# Reading a minibinder's interface with GDP-mannose pyrophosphatase

Our target is GDP-mannose pyrophosphatase from Alphaproteobacteria: MRGKITRQATRIAYKNNWMTVHEDDVTFPNGHQSIFGVVEKPDFVAVIPVDAEGRIHLVSQYRYAVSTRTWEIPQGAWPNRPDAPPEEVARGELREETGFRAASMELLGRMYQAPGLSTQSCHLYLATGLTAGETEREVTESDMECAGFTLAQLRGMIAAGEIMDGTSMAAFGMLALQGRLDSLG

Our starting design is a 64-residue minibinder: MEFSDSQQFLISAMAIKAAQIFFNPGLTKEQGRALLKAEGQQYADNEEEEALLEELLENFDKAF

Backbone model:
Amino acid sequence: MRGKITRQATRIAYKNNWMTVHEDDVTFPNGHQSIFGVVEKPDFVAVIPVDAEGRIHLVSQYRYAVSTRTWEIPQGAWPNRPDAPPEEVARGELREETGFRAASMELLGRMYQAPGLSTQSCHLYLATGLTAGETEREVTESDMECAGFTLAQLRGMIAAGEIMDGTSMAAFGMLALQGRLDSLG
Amino acid sequence: MEFSDSQQFLISAMAIKAAQIFFNPGLTKEQGRALLKAEGQQYADNEEEEALLEELLENFDKAF
Repeated sequence: MRGKITRQATRIAYKNNWMTVHEDDVTFPNGHQSIFGVVEKPDFVAVIPVDAEGRIHLVSQYRYAVSTRTWEIPQGAWPNRPDAPPEEVARGELREETGFRAASMELLGRMYQAPGLSTQSCHLYLATGLTAGETEREVTESDMECAGFTLAQLRGMIAAGEIMDGTSMAAFGMLALQGRLDSLG
Repeated sequence: MEFSDSQQFLISAMAIKAAQIFFNPGLTKEQGRALLKAEGQQYADNEEEEALLEELLENFDKAF
């Protein structure tokens, strides 16, 4: 069994509407004392939407923190609804960003976004049986685009550095680890 | 599928590497599996995690 790191004290270093950063005094199993900075953020969901032709639908948006536009699977959180079931959030984010409704929303797994620094986890979903509809994008998403890509196109996009979103790569890897990537198209 | 926290960490630690291997056109199936096995062995630390790693490798082979 691996040892635990014990929190001795904690303090809020920074807080805004989207995150709380705290600094913890900790003791390692061997008695060594140190600090950890921890970013608390709401958990989120991510959705791999696959159409009847086997194309995976992505959205393109600008990511301020890295000053980069990249293609990503639909993803987001509902911070004003912290108790909403993750599947409900996933259906909402898919509809809001792409306009798609899905006949099936299957949980693929859960992962931590950056466990070395953050509490945030993600529930990953596969959405199939897609039906198109209107998007409901937030004001911060007004420049978002949506498009469907074959697996071969995704391979080229990854090789060209056009998909830099770790959540998207992890979702594709989850399908591969479950033996399901080749069955998409 | 329901996993313990350490099993969830194993899966998420391997997921990005699995994607990198799957999308690399220069790898054979055998090479990809060996690379993914080596990645998972860094994290699998008990009999349950080793059994999960073997299940994931078998499923990954189907994706090739």

Let's begin with the site. The target offers a largely hydrophobic surface on helices that include Leu151 to Ile158 and Met169 to Gln178, with Arg110 on a nearby strand. The binder lays its first helix across this surface, while its second and third helices reach the target's Leu177. The structures here are computed rather than measured, so take every effect on binding as a prediction.

Each candidate is made from the best design so far, which we call the reference, and compared with it. We begin with the starting design in that role.

## Q8Y

Q8Y is predicted to weaken binding greatly. The binder's Gln8, on the first helix, rests against the target's Arg110. Tyrosine replaces a flexible amide with a bulky ring, which may fit poorly there, but the candidate has no reliable placement in which to check that. We keep the reference.

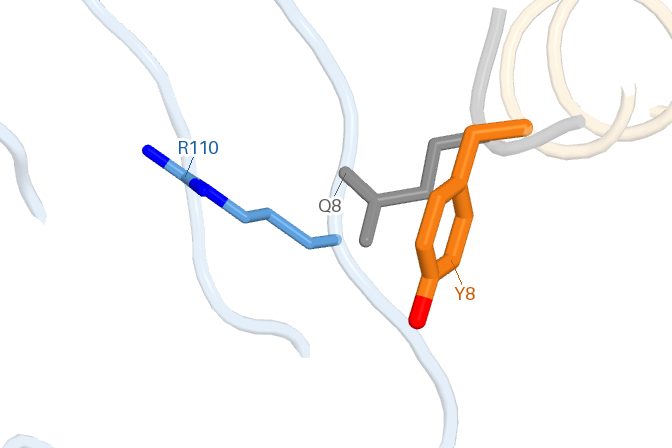
Q8Y beside the target's Arg110, with the old side chain gray, the new one orange and the target blue. Dashes in these pictures mark polar contacts in a single prediction; only those that persist from model to model count as bonds in the text.

## A19Y, F23D and N59T

Together, A19Y, F23D and N59T rank far worse. In the reference, the binder's Ala19 sits against the target's Met169 and Phe172, Phe23 covers the patch around Ile158, and Asn59, on the third helix, meets Gln178. Crowding at position 19 and a buried charge at 23 are both plausible, though this candidate cannot separate the mutations.

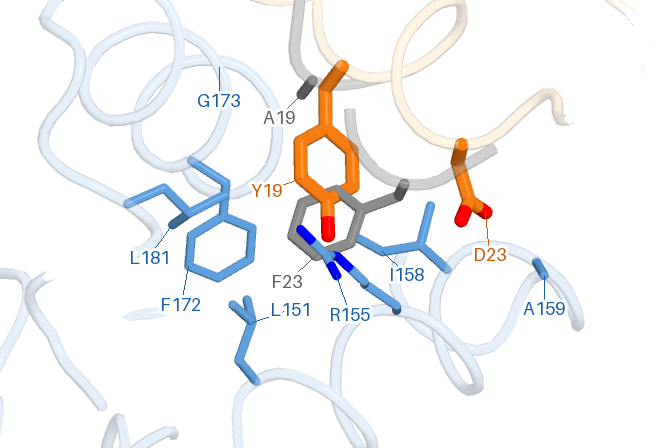
F23D and A19Y among target residues including Leu151, Arg155, Ile158 and Phe172.

## Q8M and S12N

The calculation disfavors Q8M with S12N. The binder's Gln8 and Ser12, a helical turn apart, lie against the target's Arg110 and Met111, respectively. One loses its amide and the other grows larger. Either could disturb this edge of the interface, but the new contacts are uncertain, and neither mutation is kept.

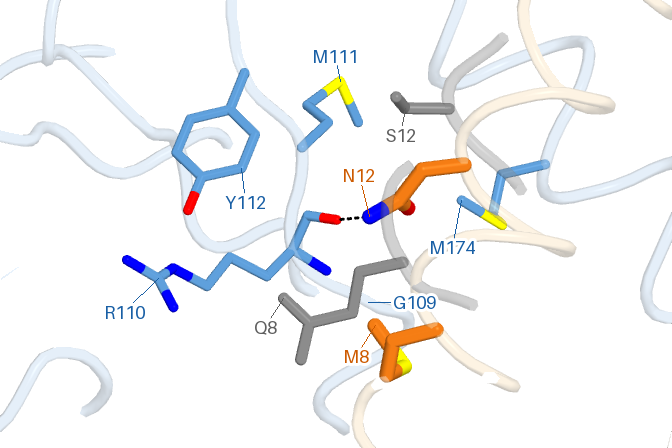
S12N and Q8M near the target's Gly109 to Tyr112 and Met174.

## F60Y and A63K

With F60Y and A63K, the modelled interaction gets weaker. The binder's Phe60, on the third helix, only grazes the target's Ala176, and Ala63, in the tail, brushes Ala176 and Asp182. You might expect lysine to pair with that aspartate, but no dependable arrangement emerges to support the idea.

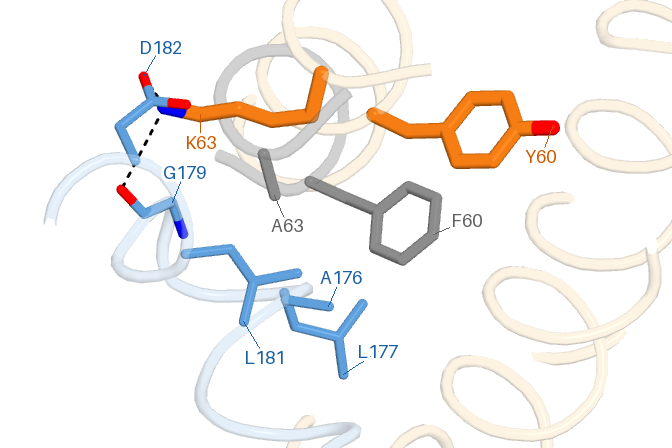
A63K and F60Y with the target's Ala176, Leu177, Gly179, Leu181 and Asp182.

## F23D

F23D on its own is predicted to destabilize the complex severely. The binder's Phe23 nestles among the target's Leu151, Leu154, Arg155, Ile158 and Phe172. Aspartate removes the ring and brings a charge to mostly oily surroundings, a cost that the nearby arginine apparently cannot repay. So this mutation suffices for a large loss without its earlier companions, although that does not clear them.

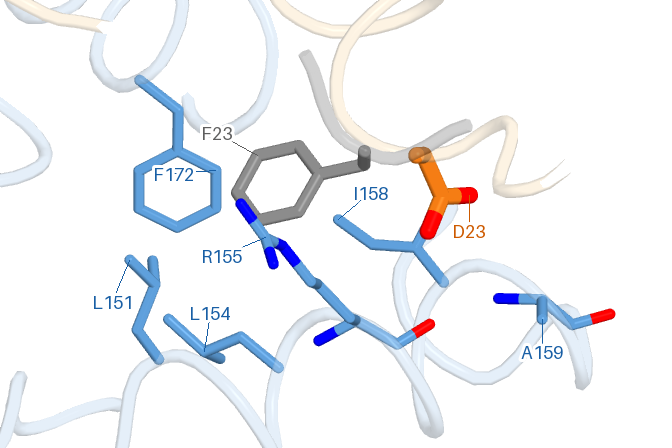
F23D laid onto the reference pose, near target residues including Leu151, Leu154, Arg155, Ile158 and Phe172.

## Q8K, F22M and L56D

The candidate carrying Q8K, F22M and L56D is strongly disfavored, and each mutation is a suspect. Lysine brings a positive charge toward the target's Arg110. Methionine removes the binder's ring from the target's Arg155 and Leu181. On the third helix, aspartate replaces a leucine that touches the target's Leu177. With no settled complex to inspect, we cannot divide the blame.

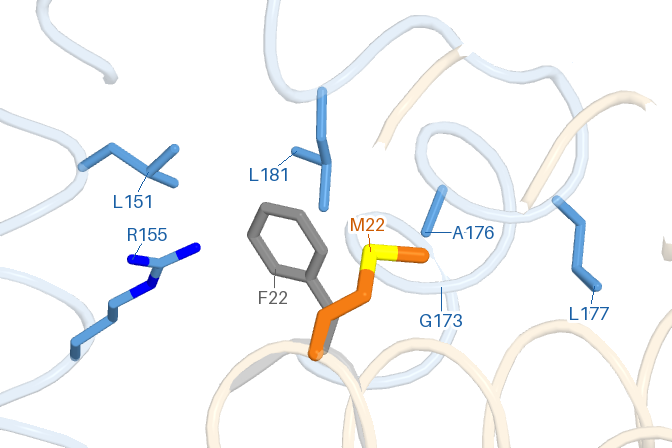
F22M overlaid on the reference pose, with target residues including Arg155, Ala176 and Leu181.

## A15H

A15H ranks far below the reference. The binder's Ala15 sits midway along the first helix, directly against the target's Ala170. Facing alanines let helices approach closely, so a reasonable inference is that histidine's larger, polar ring finds no room. Alanine stays.

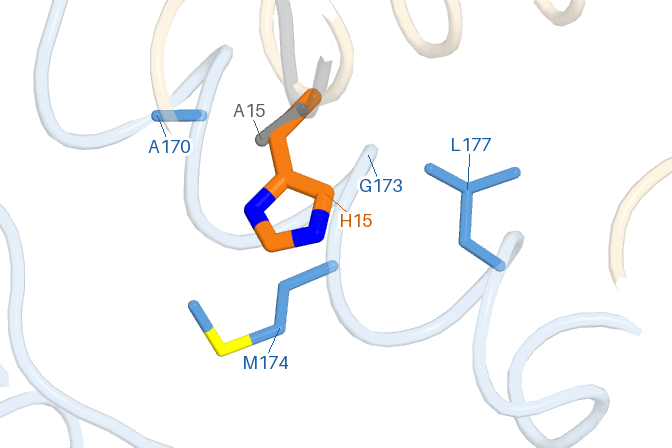
A15H facing the target's Ala170, Gly173, Met174 and Leu177.

## Q8M and S12A

Pairing Q8M with S12A is predicted to weaken binding sharply. We cannot tell what becomes of the contacts with the target's Arg110 and Met111. However, Q8M costs less when paired with S12N, which suggests that, in this background, binder position 12 does better with a polar group than with a bare methyl.

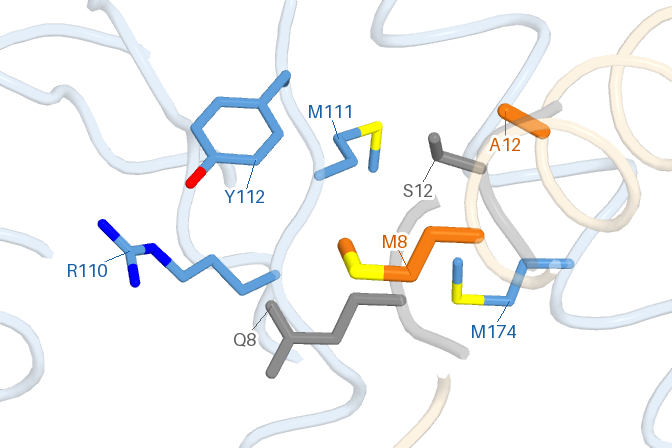
Q8M and S12A beside the target's Arg110, Met111, Tyr112 and Met174.

## I16A, A18V and F23Y

The combination of I16A, A18V and F23Y ranks worse. All are on the binder's first helix: position 16 loses bulk against the target's Ala170, position 18 gains a branch against Leu177, and position 23 adds a hydroxyl at the hydrophobic patch. The loss is milder than with F23D, perhaps because the ring survives, but no mutation is isolated here.

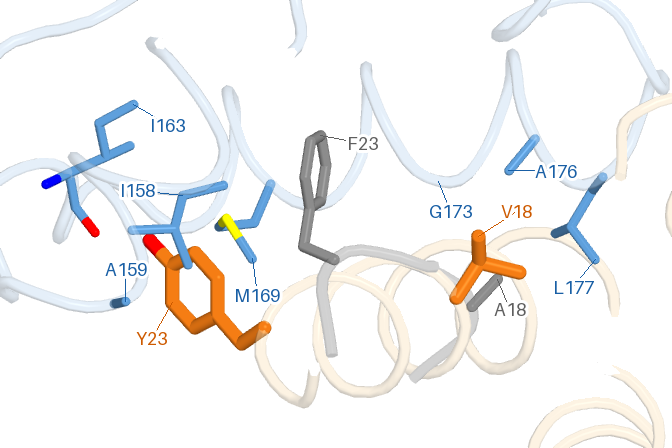
F23Y and A18V laid onto the reference pose, with target residues including Ile158, Met169 and Leu177.

## E49D

E49D is disfavored by the calculation. The binder's Glu49, on the third helix, has no lasting contact with the target, and aspartate keeps its charge on a shorter side chain. Even so, the candidate cannot be placed with confidence. The contacts do not explain this result.

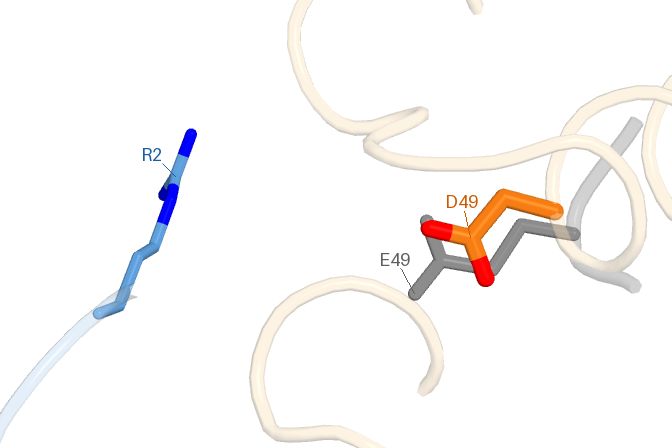
E49D shown with the target's Arg2.

## S12I

With S12I, the modelled interaction gets much weaker. The binder's small, polar Ser12 lies against the target's Met111, and isoleucine both adds a branched hydrocarbon and removes the hydroxyl. Taken with the asparagine and alanine candidates, this suggests that size and polarity both matter here.

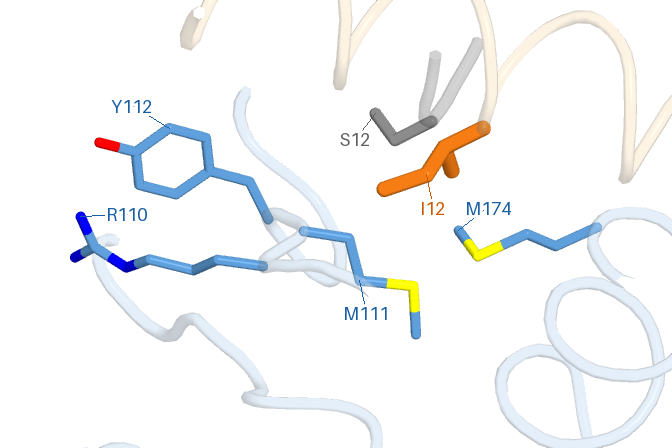
S12I next to the target's Arg110, Met111, Tyr112 and Met174.

## Q8A, A19I and L56F

Q8A, A19I and L56F are together predicted to destabilize the complex greatly. The binder's side chain shrinks beside the target's Arg110, while those facing Met169, Phe172 and Leu177 grow. Isoleucine and phenylalanine suit an oily surface chemically, so shape may be the trouble. As with A19Y, though, the enlargement at position 19 comes with other changes.

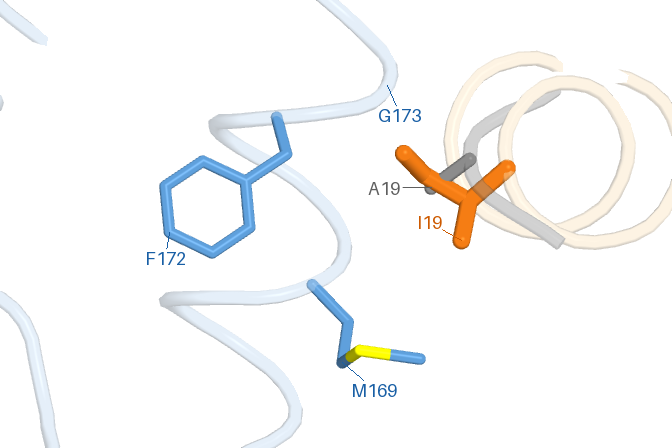
A19I against the target's Met169, Phe172 and Gly173.

## M14F

M14F ranks worse than the reference. The binder's Met14, on the first helix, leans on the target's Leu177. Phenylalanine is also hydrophobic, but its rigid ring may be less able to mould itself around that leucine. The new geometry is unresolved, and we retain methionine.

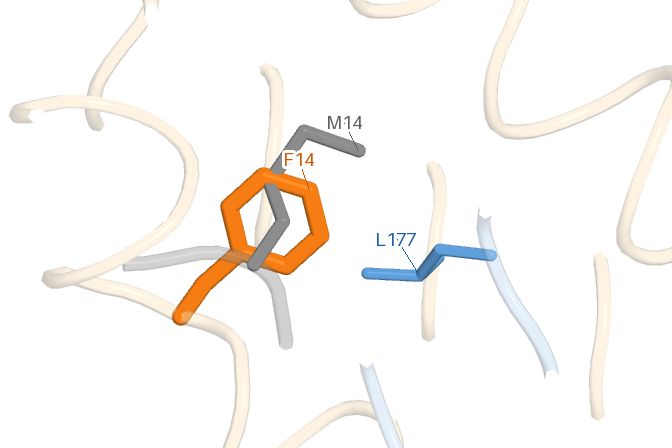
M14F beside the target's Leu177.

## A18Y and F60A

The calculation disfavors A18Y combined with F60A. A large ring appears where the binder's Ala18 meets the target's Leu177, and another disappears where Phe60 skims the target's Ala176. The exchange could upset the interface or the packing of the binder's own helices. Our reference is still the starting design.

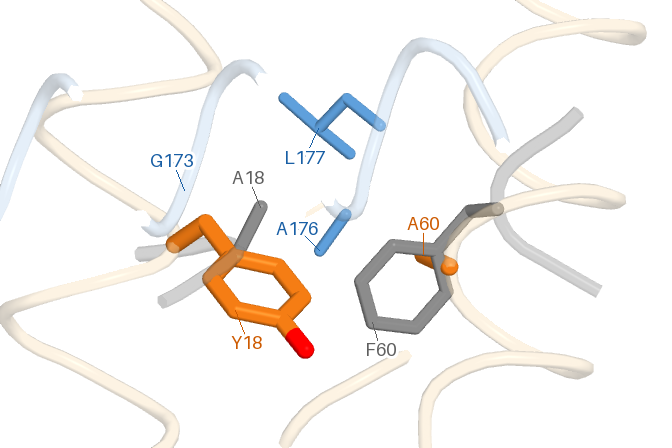
A18Y and F60A near the target's Gly173, Ala176 and Leu177.

## A63S

A63S is predicted to strengthen binding greatly. The binder's Ala63 makes only glancing contact with the target's Ala176 and Asp182, whereas serine settles against the target's Gly179 and hydrogen-bonds to its backbone. Elsewhere, the binder's Ala15 gains contact with the target's Met174.

Loops often leave backbone groups available for hydrogen bonding, and a small hydroxyl can reach them with little crowding. That plausibly fastens the binder's tail. This candidate becomes the reference.

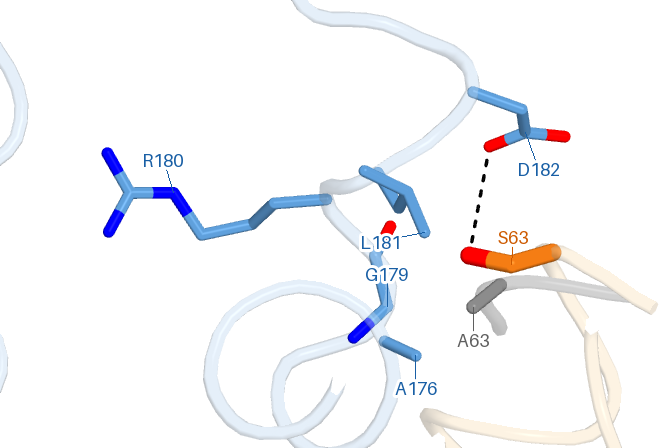
A63S with the target's Ala176 and Gly179 to Asp182.

## M1S and D61T

Adding M1S and D61T is favored by the calculation. At the binder's N terminus, Met1 just brushes the target's Glu106, and serine finds no regular partner. Position 61, on the third helix, has none before or after. The neighbouring Phe60 does gain contact with the target's Leu177, so the effect may be indirect, but the mutated residues' own contacts do not explain it. We carry both forward.

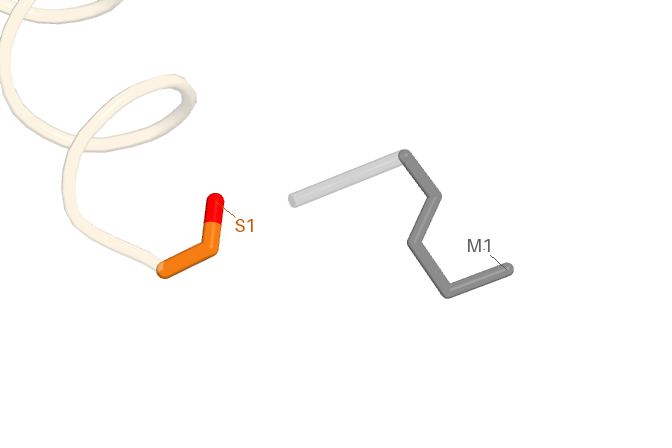
M1S with the old binder laid onto the new pose and no target residue close enough to draw.

## S12T, M14R and A18L

With S12T, M14R and A18L, the candidate ranks far worse. In the current reference, the binder's Ser12 hydrogen-bonds to the backbone of the target's Arg110, Met14 touches Leu177, and Ala18 fits against Gly173 and Leu177. Threonine's extra methyl may hinder that bond, arginine brings charge to a hydrophobic contact, and leucine may overfill a tight space. No trustworthy pose distinguishes these possibilities, and the reference stands.

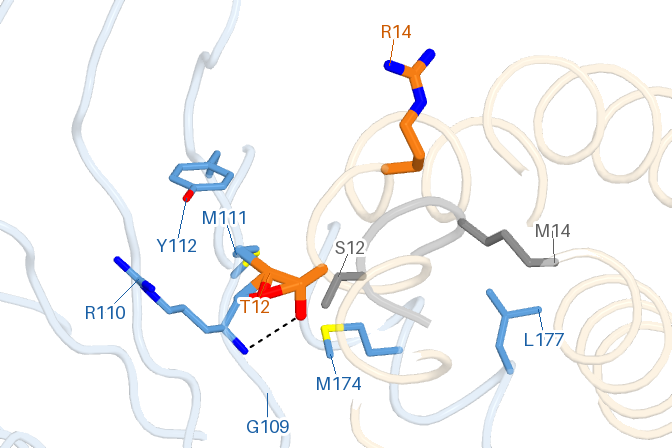
S12T and M14R among target residues including Arg110, Met111, Met174 and Leu177.

## Q8E, F22Y and F60V

With Q8E, F22Y and F60V, the modelled interaction gets stronger. The binder's Phe22 contacts the target's Leu151, Arg155, Ala176 and Leu181, with a backbone hydrogen bond to Arg155. Tyrosine gives up Leu151, keeps the rest, and adds hydrogen bonds to Arg155 and Asp182. A ring tipped with a hydroxyl seems well suited to this border between oily and charged surface.

The binder's Val60 preserves the contacts with the target's Ala176 and Leu177, while Glu8 loses glutamine's faint touch on Leu108 and Gly109. Elsewhere, the binder's Asn59 gains contact with Leu177 and Gly179 and a hydrogen bond to the Leu177 backbone, as its Ala18 leaves Gly173 and its Leu36 leaves Leu177. Tyrosine is a tempting explanation, but the gain belongs to the set, and all three mutations are kept.

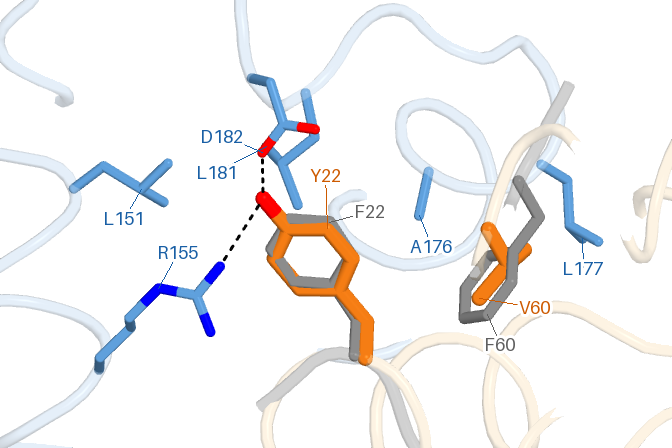
F22Y and F60V with the target's Leu151, Arg155, Ala176, Leu177, Leu181 and Asp182.

## The resulting design

The best design carries M1S, Q8E, F22Y, F60V, D61T and A63S. It ranks far better than the start, and its interface is predicted with confidence. Notice that the tail's partners have shifted: the binder's Ser63 now hydrogen-bonds to the target's Asp182, and its Lys62 to the backbone of Gly179.

Here is its sequence: SEFSDSQEFLISAMAIKAAQIYFNPGLTKEQGRALLKAEGQQYADNEEEEALLEELLENVTKSF

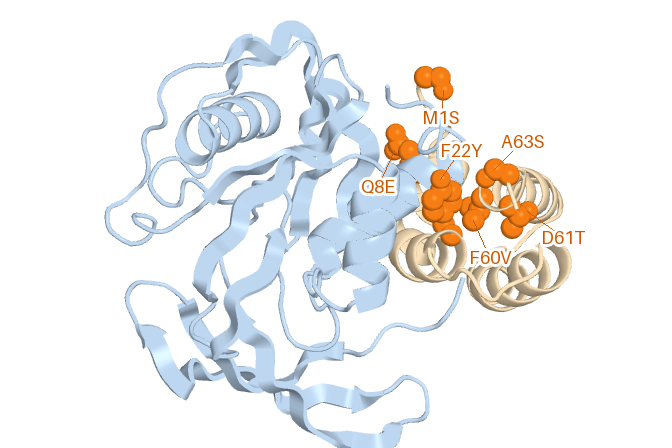
The whole final complex, with the target pale blue, the binder pale orange and the side chains that differ from the start as orange spheres.

## What this target wants from a binder

The predictions favor a closely fitted first helix. That means Phe23 in the target's hydrophobic patch around Ile158 and Phe172, small alanines at binder positions 15, 18 and 19, and Ser12 reaching the target's Arg110 backbone. They also favor surrounding the target's Leu177 with nonaromatic, hydrophobic side chains, here the binder's Ile11, Met14, Leu56 and Val60. Single mutations support the choices at 12, 14, 15 and 23, while the others rest on contacts or combined changes.

At the rim, the predictions favor hydrogen bonds to the target's Arg155 and its stretch from Leu177 to Asp182, supplied by the binder's Tyr22, Asn59, Lys62 and Ser63. Only the serine's benefit is shown in isolation.

Finally, they argue against a negative charge at binder position 23, bulk at 12 or 15, and an aromatic ring at 8 or 14. The favored design keeps its hydrophobic centre snug and places its polar groups along the edge, where they can find partners.